Engineer: The target is the DRBM domain of ribonuclease 3 from Leptospira borgpetersenii serovar Hardjo-bovis.

Target sequence: DYKTQLQEYSQKHFKTLPVYRMKGESGPDHSKMFQVSVRIRDQWEASGYGASKKIAEQNAAKELYIRIRR

Starting nanobody: QVQLQESGGGLVQAGGSLRLSCAVSGSISRIEVMDWYRQAPGKQRELVASLSIASGTDYADSVKGRFTITRDNAKNTVYLQMNSLKPEDTAVYYCHAIARPAGGSDLGDEYWGQGTQVTVSS

Predicted starting complex, target first:
Amino acid sequence: DYKTQLQEYSQKHFKTLPVYRMKGESGPDHSKMFQVSVRIRDQWEASGYGASKKIAEQNAAKELYIRIRR
Amino acid sequence: QVQLQESGGGLVQAGGSLRLSCAVSGSISRIEVMDWYRQAPGKQRELVASLSIASGTDYADSVKGRFTITRDNAKNTVYLQMNSLKPEDTAVYYCHAIARPAGGSDLGDEYWGQGTQVTVSS
């Protein structure tokens, strides 16, 4: 999964761990969307959205992992 | 609640030494990463030294050979030994940690200290 891939990459190349932050939630009560950011040092950051915190975290990790690997 | 408290800053002559301490308190199951950052007036914050369970130590090029990060696991305290200090080392030094709170929460979160001023006179 992307959280694990991002963690392994971050430890190998940046010597640290990604940090996840809840940024907010929005939408009507029956279809809330969550926004999570992930950051590595002061250098890399991305956001992800999802119907749960865990989905938003995976999407944030995916976005950052793809960007860093470029 | 996790709290980081720096100490050991002050005024020192160039060529001198200081040891900074960062005490970690609160309900913590594991400290994964301990870092020291610094910020001089008008400049961006920069990483100075890092100590990670998984990755060991790492240092900014500007401090290699002069600064050493160590940890006392029994006291939950990390240290930054700063030798051969230069006026360019003048900054507020911040302790930073990625740690897991006790109680089985998600992956670690980050925590910052309040900072301690280091001033190196020529």
């Amino acid at each position: 999964d992307y959280k694990t891939q991002l963690q392994e990459y971050s430890q190998k190349h940046f010597k640290t761990l990604p940090v996840y932050r809840m940024k907010g939630e929005s939408g009507p009560d029956h279809s809330k969307m969550f926004q999570v950011s992930v950051r590595i040092r002061d250098q890399w950051e991305a956001s992800g959205y999802g119907a749960s915190k865990k989905i938003a975290e995976q999407n944030a990790a995916k976005e950052l992992y793809i960007r860093i690997r470029r | 609640q996790v709290q980081l408290q720096e100490s050991g800053g002050g005024l020192v002559q160039a060529g001198g030494s200081l040891r900074l301490s960062c005490a970690v308190s609160g309900s913590i199951s594991r400290i994964e990463v301990m870092d020291w950052y610094r910020q001089a007036p008008g400049k961006q914050r920069e990483l100075v030294a890092s100590l990670s369970i998984a990755s060991g130590t790492d240092y900014a090029d500007s401090v290699k050979g002069r600064f050493t990060i160590t940890r006392d696991n029994a006291k939950n305290t990390v240290y930054l030994q700063m030798n051969s200090l230069k006026p360019e080392d003048t900054a507020v030094y911040y302790c930073h940690a990625i740690a897991r709170p006790a109680g089985g929460s998600d992956l670690g979160d980050e925590y910052w200290g309040q900072g301690t001023q280091v001033t190196v006179s020529s």

All structures and binding outcomes here are computed estimates, not measurements.

Round 1 is R100→K/G108→A, at nanobody CDR3 positions without steady target contact. Gain, loss or neutral?

Analyst: A predicted loss, so the starting nanobody remains the parent sequence. The variant has no reliable pose, and the contacts don't explain why.

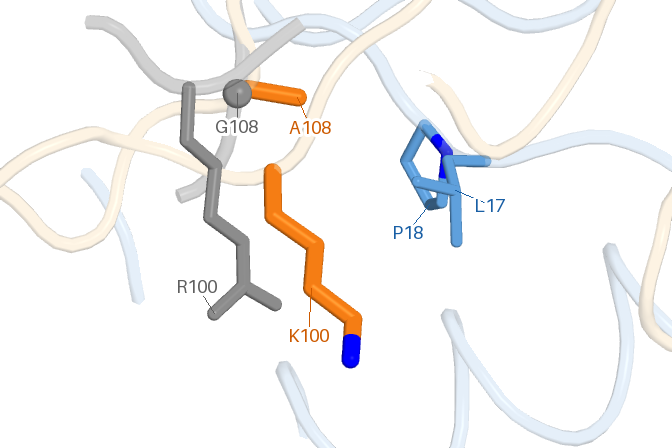
R100→K/G108→A, with old side chains in gray, new ones in orange, and target L17 and P18 in blue. These views use one predicted model apiece and draw its polar contacts as dashes; only those that persist from model to model count as bonds in the text.

Engineer: CDR3's I98 rests against target L17 and V19. Would I98→L mature affinity?

Analyst: No, predicted affinity erodes sharply, with no dependable pose. Leucine is similarly hydrophobic but branches farther from the backbone, so shape probably matters here.

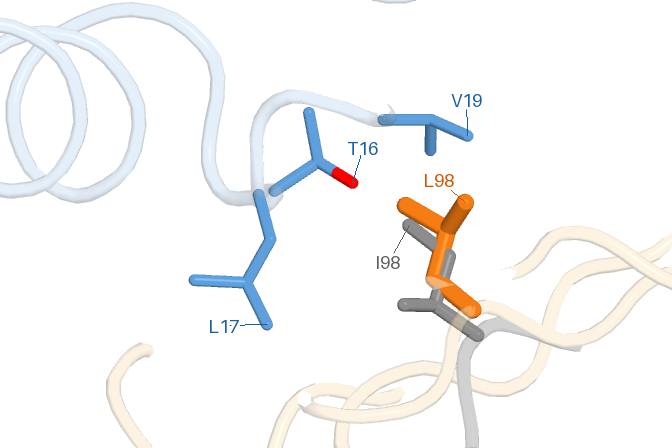
I98→L overlaid on the parent pose, with target T16, L17 and V19.

Engineer: How would S50→P/T57→P/G108→A change the interaction? Only CDR2's S50 has a steady contact, a hydrogen bond to target R41.

Analyst: It is expected to strengthen it, and this becomes the parent sequence. P50 lies against target K15, P57 makes no lasting contact, and A108 grazes target L17, V19 and Y20. Binder V33 leaves target L17, and binder S55 loses its hydrogen bond to target Q11's backbone. The prolines may stiffen CDR2, but no mutation earns individual credit.

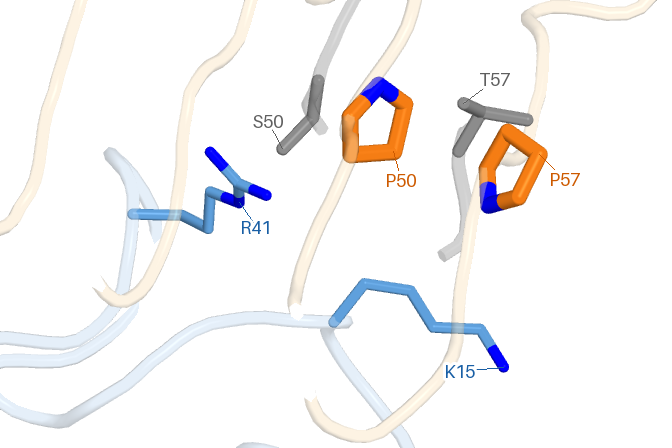
S50→P/T57→P with target K15 and R41.

Engineer: In CDR2, S52 brushes target K15, while P57 has no steady partner. Is S52→N/P57→T beneficial, detrimental or neutral?

Analyst: Strongly detrimental in the prediction, with no trustworthy pose. Polar asparagine may fit poorly, or removing proline may loosen the loop.

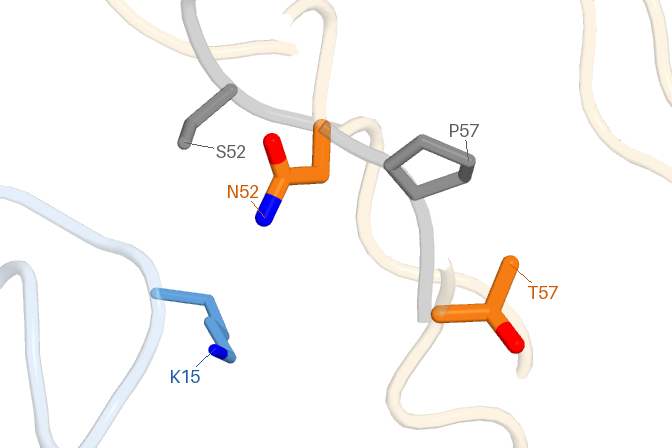
S52→N/P57→T overlaid on the parent pose, with target K15.

Engineer: S52→L replaces that same serine beside target K15. Gain, loss or neutral?

Analyst: A computed gain, carried forward. L52 nestles against target Q11, K15 and L17, although binder S55 leaves K15. Leucine probably buries nonpolar surface that serine cannot reach, including the carbon stems of the glutamine and lysine.

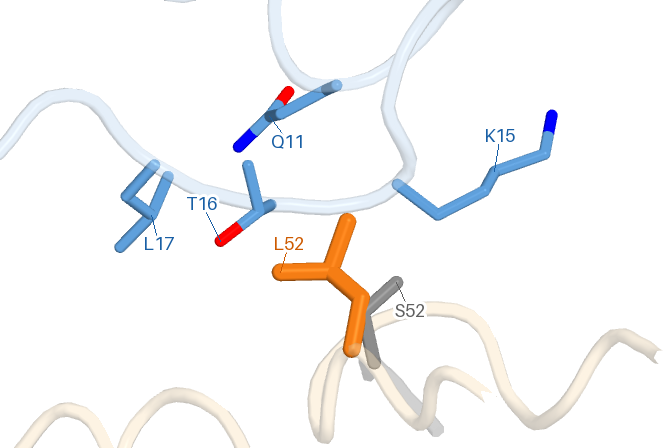
S52→L with target Q11, K15, T16 and L17.

Engineer: L52→F/D109→S changes that leucine and the CDR3 aspartate salt-bridged to target R21. Does affinity mature?

Analyst: No, modelled affinity falls steeply, and no convincing pose emerges. The ring may crowd leucine's site, and serine cannot supply aspartate's charge. Either could be responsible.

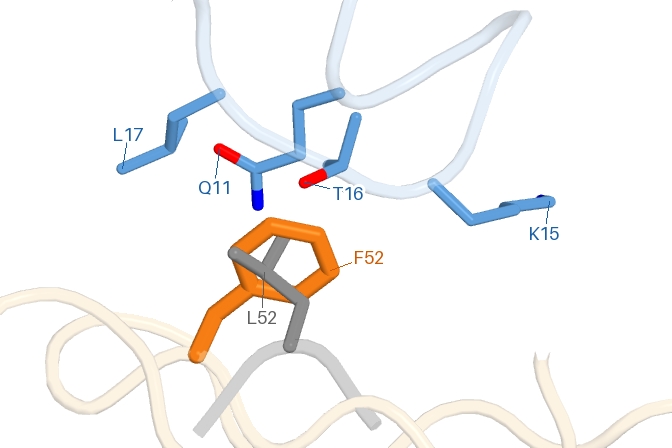
L52→F with target Q11, K15, T16 and L17.

Engineer: What would L52→S/D109→G do, given L52's contacts with target Q11, K15 and L17, and D109's with target R21?

Analyst: It is predicted to weaken binding greatly. S52 only skims K15 and G109 has no stable contact, although binder S55 returns to K15. Losing both the packing and the salt bridge probably accounts for it.

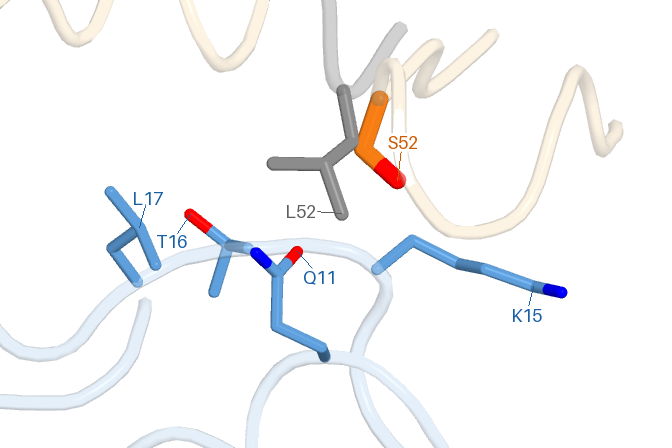
L52→S with target Q11, K15, T16 and L17.

Engineer: R30→K/A102→R/S105→G alters CDR1 and CDR3 residues with no steady target partners. Beneficial, detrimental or neutral?

Analyst: Neutral by prediction, so the parent sequence stays. The replacements don't engage the target either, which may explain it. Binder L107 loses contact with target Y20 at no evident cost.

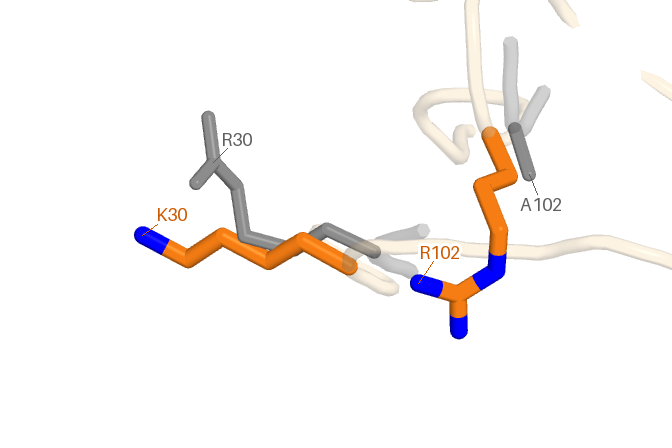
R30→K/A102→R, with no target residue close enough to draw.

Engineer: And A102→R alone, at that noncontacting position: gain, loss or neutral?

Analyst: Computed as neutral, and not kept. L107 again leaves target Y20, and R102 finds no partner, so its added charge probably contributes little.

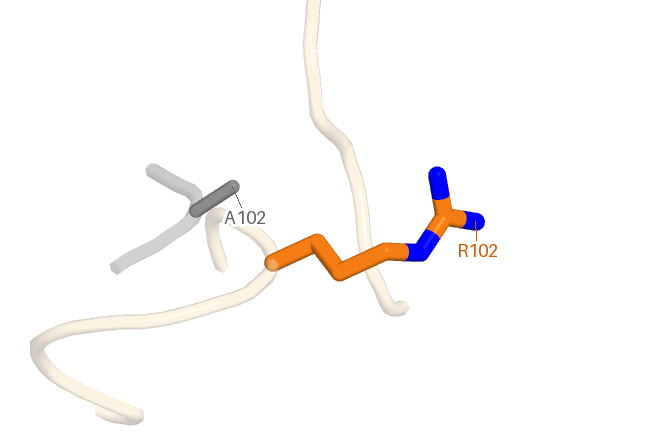
A102→R, with no target residue within drawing range.

Engineer: Would D109→F, replacing the salt-bridge partner of target R21, mature affinity?

Analyst: No, it erodes predicted affinity. F109 makes no lasting contact, though binder S55 gains a hydrogen bond to target K15. Aromatic rings can stack against arginine, but this site appears to prefer a negative charge.

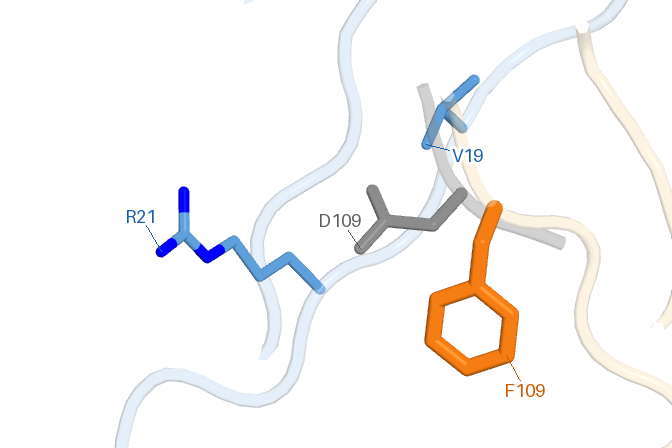
D109→F with target V19 and R21.

Engineer: R100 has no steady hold on the target. How would R100→K alone change the interaction?

Analyst: The prediction is little change, and the parent sequence stands. K100 is equally unengaged. That casts suspicion on G108→A in round 1, but the background differs and now includes A108, so the cause stays uncertain.

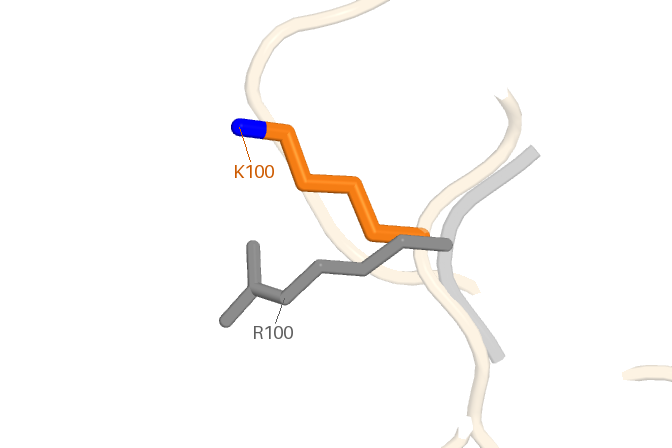
R100→K, with no target residue near enough to show.

Engineer: In CDR3, I98 touches target L17 and V19, L107 touches target Y20, and E110 meets target V19 while salt-bridging target R39. Which label fits I98→F/L107→V/E110→D?

Analyst: Severely detrimental to modelled binding, with no reliable pose. Phenylalanine may be too bulky, while the shorter valine and aspartate may fall short of their partners. Their effects can't be separated.

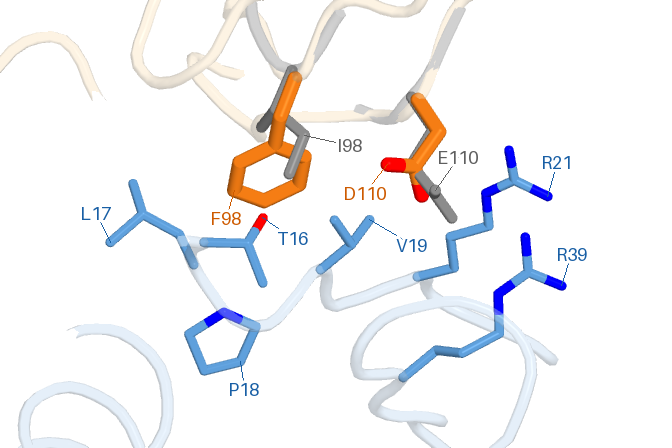
I98→F/E110→D overlaid on the parent pose, with target residues including L17, V19, R21 and R39.

Engineer: P101→L/S105→G changes CDR3 residues that lack steady target contacts. Gain, loss or neutral?

Analyst: A predicted gain, and the new parent sequence. Neither replacement engages the target, but binder V33 regains target L17, and binder D58 and D106 form salt bridges with target K15 and K3, respectively. Removing proline and adding glycine may let the loop settle differently, helping indirectly.

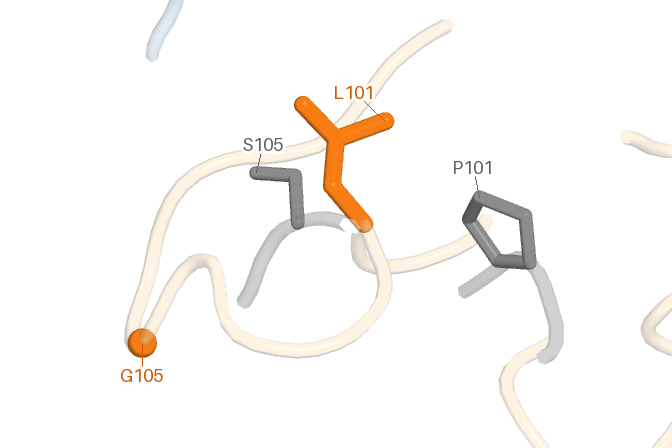
P101→L/S105→G, with the old binder overlaid on the new pose and no target residue close enough to draw.

Engineer: L52 now contacts target Q11, K15, T16 and L17, and L107 lies against target Y20 and R21. Is L52→Y/L107→I affinity-maturing?

Analyst: No, expected affinity drops sharply, and the pose is uncertain. Tyrosine may overfill leucine's site, or isoleucine's branching may disturb CDR3's fit.

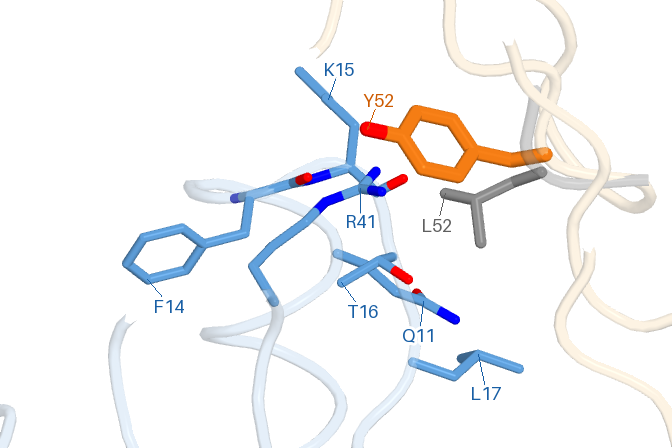
L52→Y overlaid on the parent pose, with target residues including Q11, K15, T16 and L17.

Engineer: How would P50→S/L52→F affect binding? P50 leans on target K15, in the patch L52 covers.

Analyst: It would greatly weaken predicted binding. S50 hydrogen-bonds to K15's backbone, while F52 keeps target Q11 and L17 but loses K15 and T16. The hydrogen bond apparently cannot make up for the lost packing, though neither mutation is isolated.

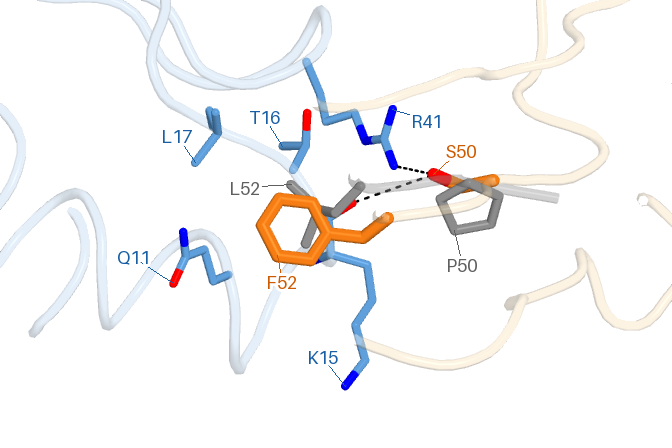
P50→S/L52→F with target Q11, K15, T16, L17 and R41.

Engineer: D109 still pairs with target R21. Is D109→L beneficial, detrimental or neutral?

Analyst: Highly detrimental, as computed. L109 has no steady partner, and binder L52 loses target T16 and L17. Binder V33 shifts from L17 to T16, while binder I98 picks up L17. The salt bridge may therefore help align the wider interface.

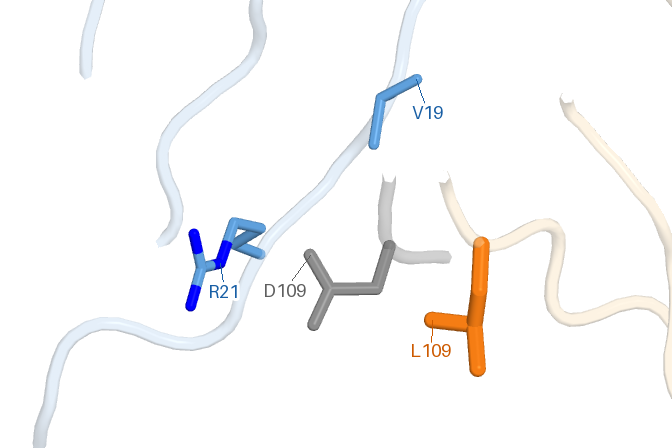
D109→L with target V19 and R21.

Engineer: Which design is best overall?

Analyst: The round 13 design, carrying S50→P/S52→L/T57→P/P101→L/S105→G/G108→A. Its predicted binding is far better than the starting nanobody's, and its interface is modelled with confidence.

Final sequence: QVQLQESGGGLVQAGGSLRLSCAVSGSISRIEVMDWYRQAPGKQRELVAPLLIASGPDYADSVKGRFTITRDNAKNTVYLQMNSLKPEDTAVYYCHAIARLAGGGDLADEYWGQGTQVTVSS

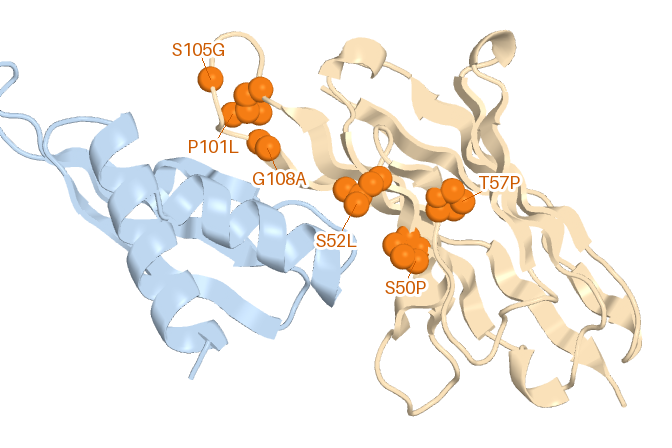
The final complex, with the target pale blue, the binder pale orange, and side chains that differ from the start as orange spheres.

Engineer: What does this target want from a binder?

Analyst: The predictions favor closely fitting aliphatic side chains: L52 against target Q11, K15, T16 and L17, and I98 against target V19. The best design also sets P50 on target K15, E32 and V33 on target L17, and L107 on target Y20 and R21, while A108 hydrogen-bonds to Y20, backbone to backbone.

They also favor acidic partners for the target's basic residues. D109 with target R21 has the clearest support. Binder D35, D58, D106 and E110 pair with target R41, K15, K3 and R39, respectively, though none is tested alone.

The predictions argue against removing the negative charge at binder position 109, or even swapping isoleucine for leucine at 98. Aromatics and asparagine at 52 also look unfavorable, although they only appear alongside other mutations.